A helical tryptophan marks the binding site of this HEPN domain-containing protein, on a surface rich in leucine and isoleucine. The binder was a nanobody (VHH), numbered here sequentially along its chain and not by an antibody scheme. All structures and outcomes were computed, so each verdict reflects a predicted interface and not a measured affinity.

Target: MKLEPREIIDTCSQHYFNWKQEALASKDPEKAKKYMEKAFFWLELQNNLLMLWTIEKTMGHDPLVKEKIELAQININKKIIDYASNILEDISKEQVNGIE

Starting nanobody: QVQLVESGGGVVQPGRSLRLSCAASGFTFYDALSGWYRQAPGKQRELVASILTFFGLTNYADSVKGRFTISRDNSKNTMYLQMNSLKPEDTAVYYCATLRYSGLSRGPKAHWGQGTQVTVSS

Computed backbone of the complex, before any changes:
């Protein structure tokens, strides 16, 4: 795993905080809910990446554990890509129609 | 201020290659979620490729997988779209876009380039 705990925490907590602030500032309850879902994505991502880092550092020499770490990283990467695709689609719609 | 400047579009024959560039100022791509979009005449704008630099992850629309490659040059703060084996169906205006945070009190803010025309004609 190439990311260190400080990098994971700094990046994920900043994204979490920013989405949480958008939710708190929103007057539309449905938009606020969607913004909190995005914030929770980053909170869950932070927890998963820190757990994976810890397992790698403490047990990563075991070949069976190493294989499970690689599979978990693949699943995490898929979730990141899905999240990013949704955000980028929303940007495209905002450019044409605006987001209300 | 964040600015994106696109280049590299043009008119090419099918099967040829083009490389689009998106030069950034006012931020670095390292902390940004960025992508290339295209809009063909009479169609909705679609995401073609995306890059999450922090995680080192890329993603592609099914229609361009294996032919297009998104990349970044850290020394030039520039994002690229390498387009190989171009088809008439790839004809569109191509836009780069990036999403970055503008401050603690607001969520991510989208920034767009002006677009560059790619025309693939036999």
């Amino acid at each position: 795993m190439k990311l260190e705990p400080r990098e994971i925490i700094d990046t994920c907590s900043q994204h979490y905080f920013n989405w949480k602030q958008e939710a708190l500032a929103s007057k539309d309850p449905e938009k606020a809910k969607k913004y909190m879902e995005k914030a929770f994505f980053w909170l869950e991502l932070q927890n998963n990446l820190l757990m994976l880092w810890t397992i790698e550092k403490t047990m990563g020499h075991d070949p069976l554990v190493k294989e499970k770490i690689e599979l978990a990283q693949i699943n995490i990467n898929k979730k990141i890509i899905d999240y990013a695709s949704n955000i980028l689609e929303d940007i495209s719609k905002e450019q044409v129609n605006g987001i209300e | 201020q964040v600015q994106l400047v696109e280049s590299g579009g043009g008119v090419v024959q099918p099967g040829r290659s083009l490389r689009l560039s998106c030069a950034a100022s006012g931020f670095t791509f390292y902390d940004a979620l960025s992508g290339w979009y295209r809009q063909a005449p009479g169609k909705q704008r679609e995401l073609v490729a995306s890059i999450l630099t922090f995680f080192g992850l890329t993603n592609y629309a099914d229609s361009v997988k294996g032919r297009f490659t998104i990349s970044r040059d850290n020394s030039k703060n520039t994002m690229y779209l390498q387009m190989n084996s171009l088809k008439p169906e790839d004809t569109a205006v191509y836009y780069c876009a990036t999403l970055r945070y503008s401050g603690l009190s607001r969520g991510p803010k989208a920034h767009w380039g002006q677009g560059t025309q790619v025309t693939v004609s036999s």

In the starting model, that tryptophan, target W42, met F55 of the binder's CDR2 loop. Binder L33, Y37 and L47 gathered around target L88, while CDR3 reached the target helix bearing H15 and W19. Each step made one or more substitutions in the binder and was judged against the best design so far.

## Step 1: S50V

S50V replaced a CDR2 serine that only grazed target L88. Predicted affinity was essentially unchanged, and serine stayed. Valine did rest against L88, but that leucine already had several binder neighbors, so another probably added little.

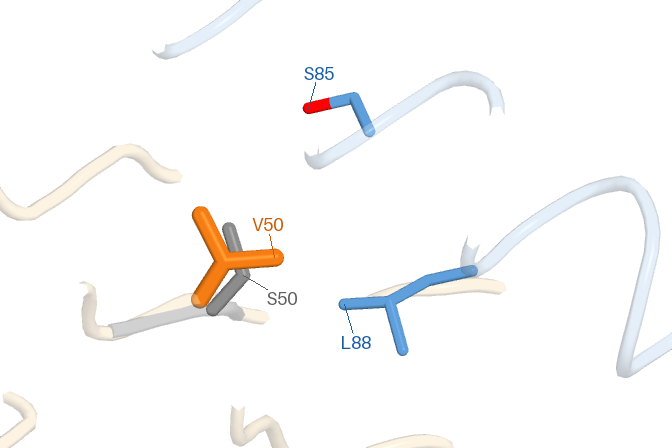
S50V beside target S85 and L88, with the old side chain in gray, the new one in orange and target residues in blue. Dashes in these pictures mark polar contacts in a single prediction; the text counts only contacts that most of the models share.

## Step 2: F54R

F54R put arginine in place of a CDR2 phenylalanine that lay against target L3, E7 and T11. The substitution was computed to be unfavorable and was dropped. The variant could not be placed reliably on the target. A charged side chain may have suited this partly nonpolar patch poorly, even with E7 nearby.

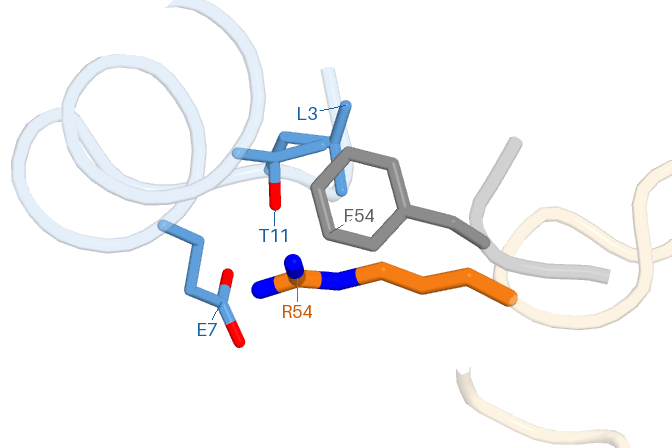
F54R, laid onto the earlier design's pose, with target L3, E7 and T11.

## Step 3: F54A

F54A removed the same ring from target L3, E7 and T11, leaving a methyl group. Predicted affinity decreased, so phenylalanine remained. No dependable pose emerged, but since alanine adds no charge, the loss of nonpolar surface was a plausible cause.

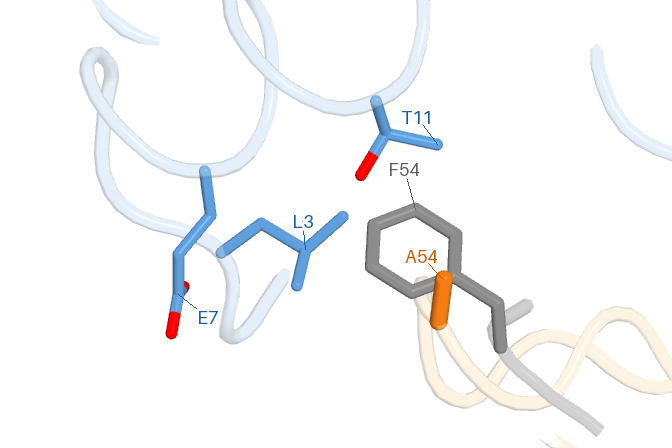
F54A with target L3, E7 and T11.

## Step 4: L104P

L104P introduced proline in CDR3, where leucine had leaned on target F17. The modelled interface held about level, and the substitution was not kept. Proline gave up F17 and merely brushed target E22, suggesting that the leucine's contact had contributed little.

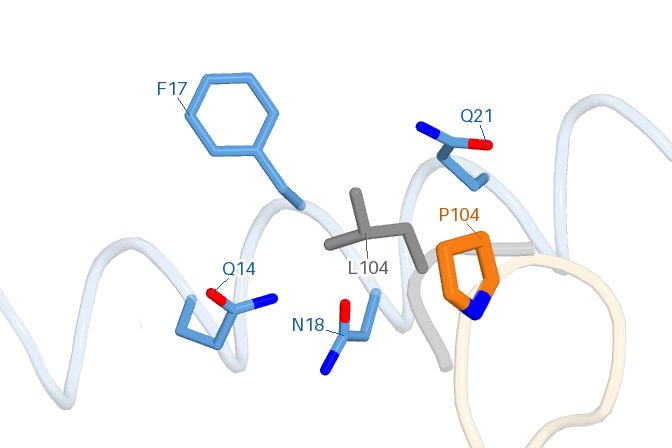
L104P near target Q14, F17, N18 and Q21.

## Step 5: F54Y

F54Y added a hydroxyl to the ring that met target L3, E7 and T11. This was predicted to diminish binding and was set aside. The variant's placement was uncertain. An aromatic ring was apparently not enough, perhaps because the patch accommodated a polar tip poorly.

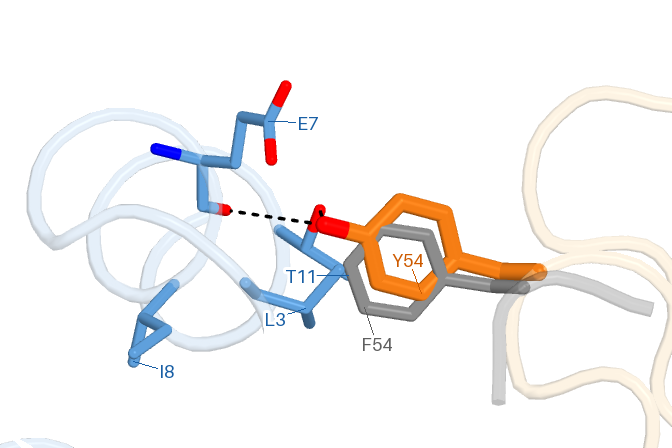
F54Y with target L3, E7, I8 and T11.

## Step 6: L52M

L52M exchanged a CDR2 leucine, in contact with target A84, for methionine. Predicted affinity increased greatly, making this the best design so far. Methionine kept A84 and also reached target I80 and I81. Its longer, unbranched side chain probably followed this nonpolar helix face more closely, outweighing the loss of binder W112's hydrogen bond and packing with target Q95.

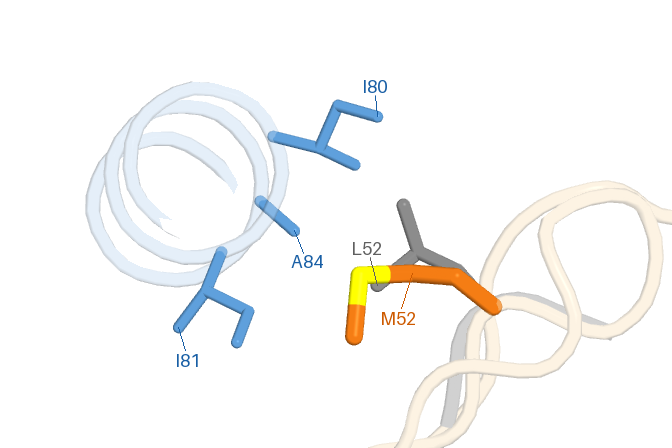
L52M against target I80, I81 and A84.

## Step 7: F54H/Y101Q

F54H/Y101Q changed both the ring beside target L3, E7 and T11 and a CDR3 tyrosine that hydrogen-bonded to target H15 and contacted H15 and N18. The modelled interface deteriorated, and neither substitution was kept.

In a shifted pose, binder H54 held only target T11, now with a hydrogen bond, while binder Q101 met target N18 and W19. Binder R45 gained a backbone hydrogen bond with target S92, and binder M52 reached target W42. These gains may not have repaid the lost nonpolar surface, though neither substitution could be blamed alone.

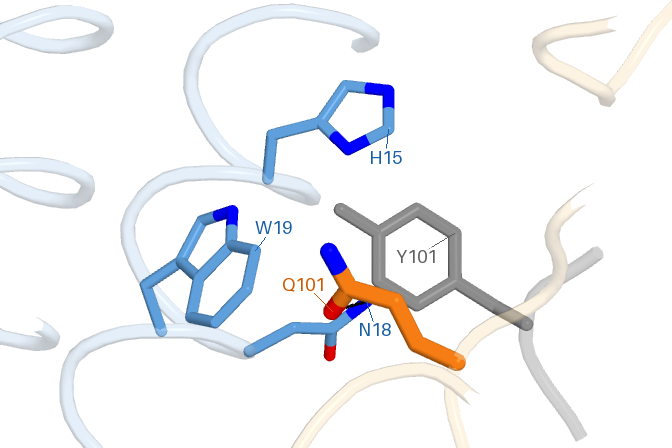
Y101Q with target H15, N18 and W19.

## Step 8: F54M/L99A

F54M/L99A replaced the phenylalanine at target L3, E7 and T11 and shortened a CDR3 leucine that touched target I87 and I91. The pair was computed to be favorable and joined L52M in the best design so far.

The pose moved. Binder M54 contacted target L3 and T11 and formed a backbone-to-backbone hydrogen bond with L3, while binder A99 retained target I91. Binder T53 reached target M1, and binder Y101 gained target W42 and a backbone hydrogen bond with W19. In exchange, binder M52 left target I80, binder F55 left target L3, and binder N59 lost a hydrogen bond to target S85. A flexible side chain and a smaller one may together have let the nanobody settle differently.

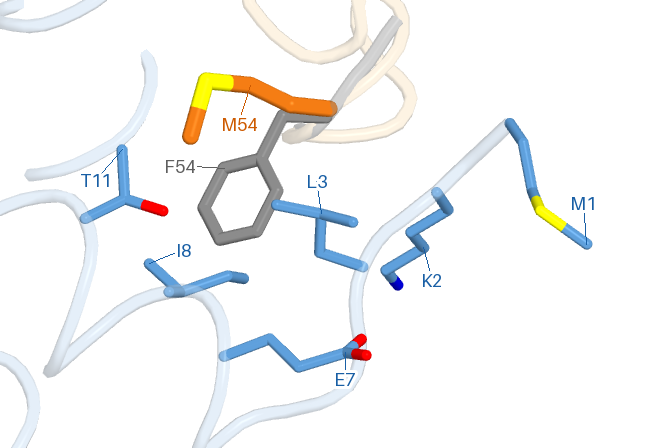
F54M among target M1, K2, L3, E7, I8 and T11.

## Step 9: Y101W

Y101W enlarged the CDR3 residue that by then touched target H15, W42 and Y83 and made backbone hydrogen bonds with W19 and Y83. The modelled interface improved, and tryptophan was carried forward. It lay against target W42, Y83 and A84, where its broad ring system probably covered the aromatic, nonpolar surface more fully. Binder S105 meanwhile lost its backbone hydrogen bond with target E22.

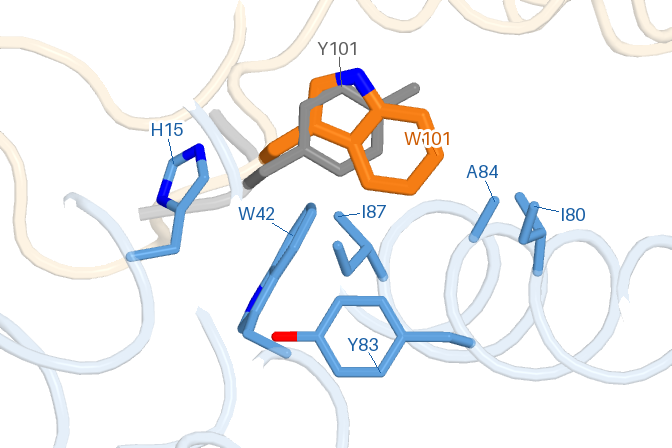
Y101W among target H15, W42, I80, Y83, A84 and I87.

## Step 10: T58S

T58S took a methyl group from a CDR2 threonine in marginal contact with target I81. Predicted affinity decreased, and threonine was retained. Serine's contact with I81 was just as faint, so the contacts did not explain the result.

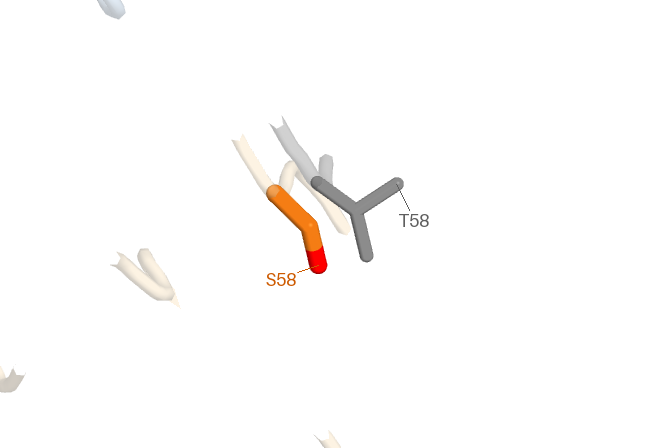
T58S, with no target residue near enough to be drawn.

## Step 11: A99L

A99L restored leucine where alanine touched target I91. The modelled interface deteriorated sharply, and alanine stayed. Leucine met target I87 instead, and binder W101 traded target W42, Y83 and A84 for N18. Binder M52 regained target I80 and binder N59 its hydrogen bond to target S85, without compensating. The added bulk likely kept binder W101 from its aromatic partners.

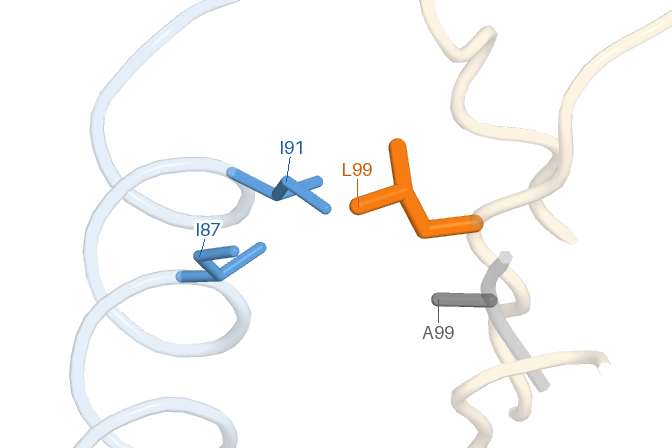
A99L beside target I87 and I91.

## Step 12: L33Y/S102D

L33Y/S102D altered a CDR1 leucine seated on target A84, I87 and L88, and a CDR3 serine that skimmed target H15 and W19. Together they were predicted to diminish binding greatly, and both were discarded.

Binder Y33 contacted target W42, Y83, A84 and I87 but not L88, and binder D102 found no lasting partner. Although binder P108 gained target W19, binder Y37 lost target I91 and S92, and binder L47 lost target L88. The larger ring may have lifted the framework away, but the new charge could also have contributed.

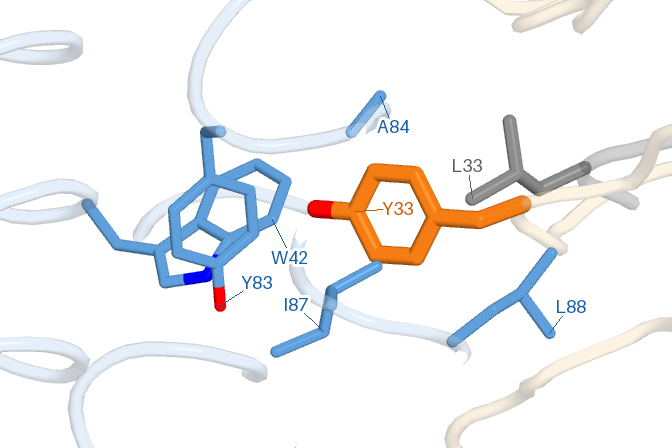
L33Y with target W42, Y83, A84, I87 and L88.

## Step 13: L33S

L33S placed a small polar residue where leucine had covered target A84, I87 and L88. It was computed to be strongly unfavorable, so leucine remained. Serine kept A84 and L88 but not I87, while binder Y37 lost target I91 and binder W101 lost target A84. New CDR3 interactions with target N18, W19 and Q21 apparently could not replace the leucine's nonpolar packing.

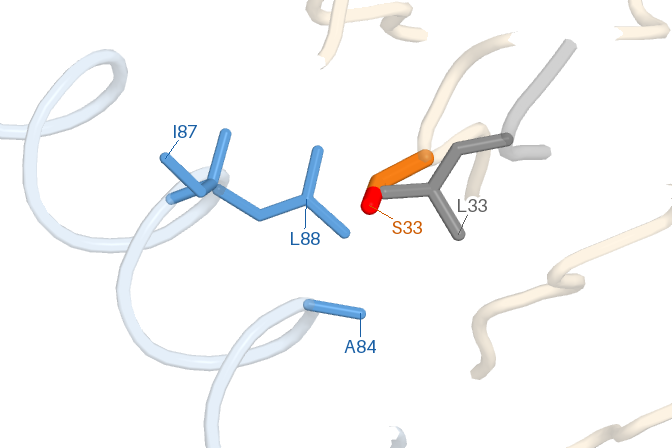
L33S with target A84, I87 and L88.

## Step 14: S34N

S34N lengthened a CDR1 residue that scarcely reached target L88. The change was computed to be roughly neutral and was not adopted. Asparagine was equally peripheral, which may explain the tolerance. Binder W101 gained a backbone hydrogen bond with target Y83, and binder S102 touched and hydrogen-bonded to target H15, without evident benefit.

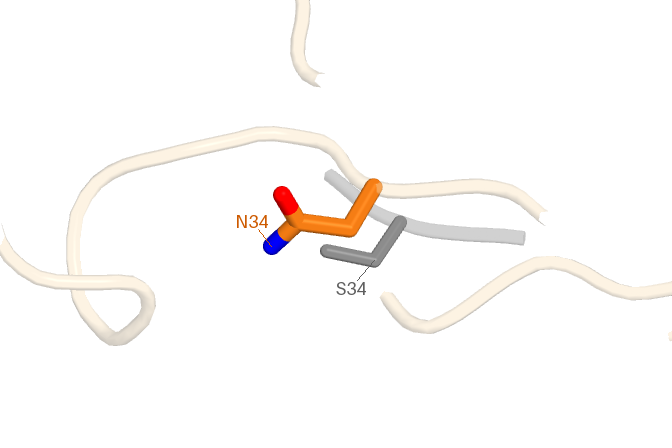
S34N, with no target residue within drawing distance.

## Step 15: F55L

F55L replaced the CDR2 ring nestled against target W42, L45 and I80. Predicted affinity decreased steeply, and phenylalanine was kept. No reliable pose was available to show new contacts. Because leucine is also nonpolar, the ring's size and flat shape probably mattered here.

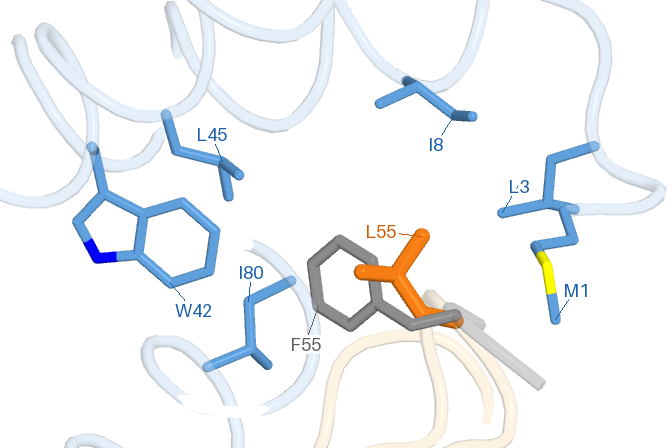
F55L among target M1, L3, I8, W42, L45 and I80.

## Step 16: L57E/G103T

L57E/G103T changed a CDR2 leucine lying on target N77 and I80, and a CDR3 glycine that grazed target W19. The pair was computed to be highly unfavorable and was dropped. The binding arrangement was uncertain. A charge beside I80 could have been costly, or threonine could have restricted a loop that relied on glycine's flexibility; the two effects were not separated.

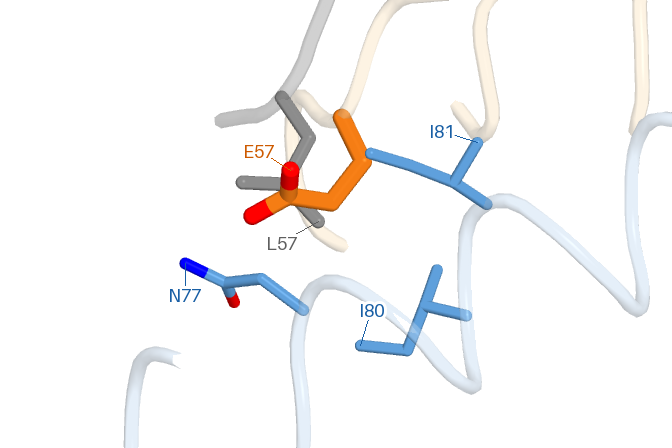
L57E near target N77, I80 and I81.

## Step 17: L33E/W101M

L33E/W101M replaced the leucine on target A84, I87 and L88 and the tryptophan on target W42, Y83 and A84. The modelled interface deteriorated severely, leaving the best design so far unchanged.

Binder E33 kept only target A84. Binder M101 still met target W42 and Y83, with backbone hydrogen bonds to W19 and Y83, and binder S102 gained target H15. However, binder Y37 lost its hydrogen bond to the target L88 backbone and its contacts with I91 and S92. Charge on a nonpolar face was a likely cost, as was the missing ring, though their shares were unknown.

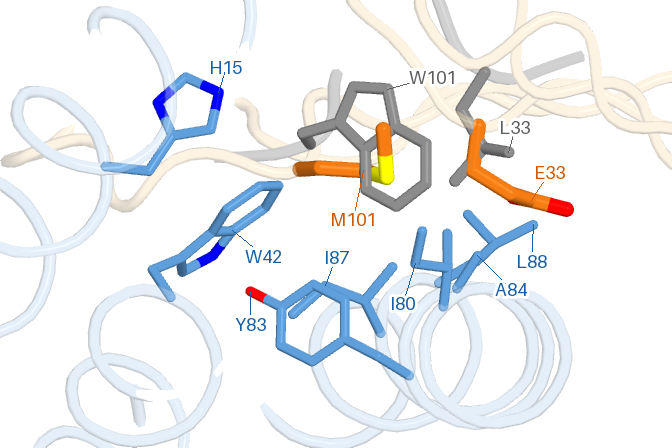
L33E/W101M with target H15, W42, I80, Y83, A84, I87 and L88.

## Step 18: M54Y

M54Y exchanged the methionine that touched target L3, T11 and W42 and shared a backbone hydrogen bond with L3. A large decrease in predicted affinity followed, so methionine stayed. Tyrosine retained L3 and T11 but lost W42 and the hydrogen bond. Its rigid, polar-tipped ring probably fitted less well, consistent with step 5.

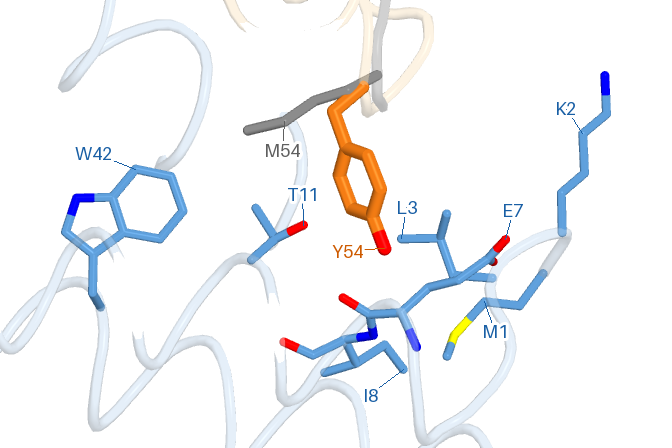
M54Y among target M1, K2, L3, E7, I8, T11 and W42.

## Step 19: A99S

A99S added a hydroxyl to the alanine beside target I91. Predicted affinity stayed about the same, and alanine was retained. Serine preserved the I91 contact. Set against A99L, this suggested that small size mattered more here than polarity.

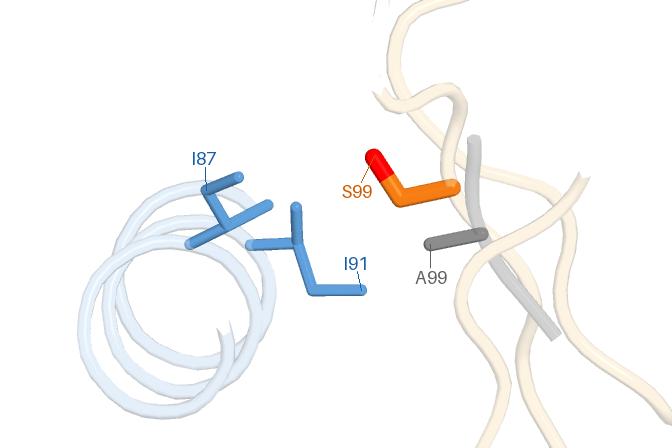
A99S beside target I87 and I91.

## The resulting design

The best design overall, reached in step 9, carried L52M/F54M/L99A/Y101W. Its predicted affinity was far above that of the starting nanobody, and its interface was modelled with confidence.

Final nanobody: QVQLVESGGGVVQPGRSLRLSCAASGFTFYDALSGWYRQAPGKQRELVASIMTMFGLTNYADSVKGRFTISRDNSKNTMYLQMNSLKPEDTAVYYCATARWSGLSRGPKAHWGQGTQVTVSS

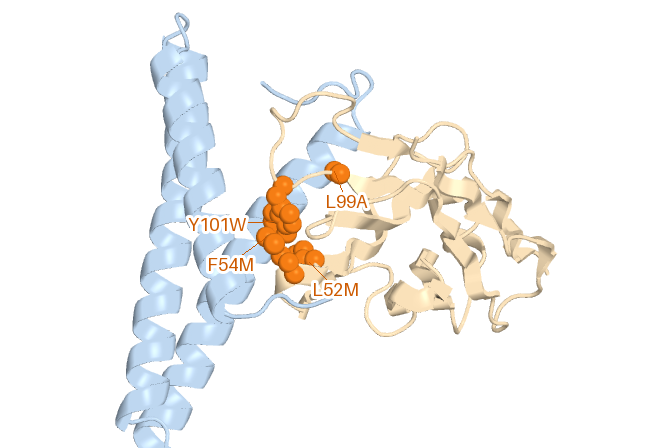
The whole final complex, with the target in pale blue, the binder in pale orange and the side chains of L52M/F54M/L99A/Y101W as orange spheres.

The predictions favored closely fitted nonpolar side chains around target W42 and along the target helix from I80 to I91. On the binder, that meant phenylalanine at 55, tryptophan at 101 and flexible methionine at 54, all meeting target W42, with another methionine at 52 over target I81 and A84. Binder position 33 was best served by leucine, next to framework Y37 and L47 on target L88. Position 99 called for a small residue, alanine or serine, apparently so that binder W101 could stay seated.

The predictions disfavored charged, polar-tipped or very small side chains at binder position 54, leucine at 55, serine at 33 or 58, and leucine at 99 alongside W101. Tyrosine at 33 and glutamate at 33 or 57 also looked worth avoiding, although they appeared only in paired substitutions. The changes tried at 34, 50 and 104 made little difference, and added hydrogen bonds generally did not make up for lost nonpolar fit in these models.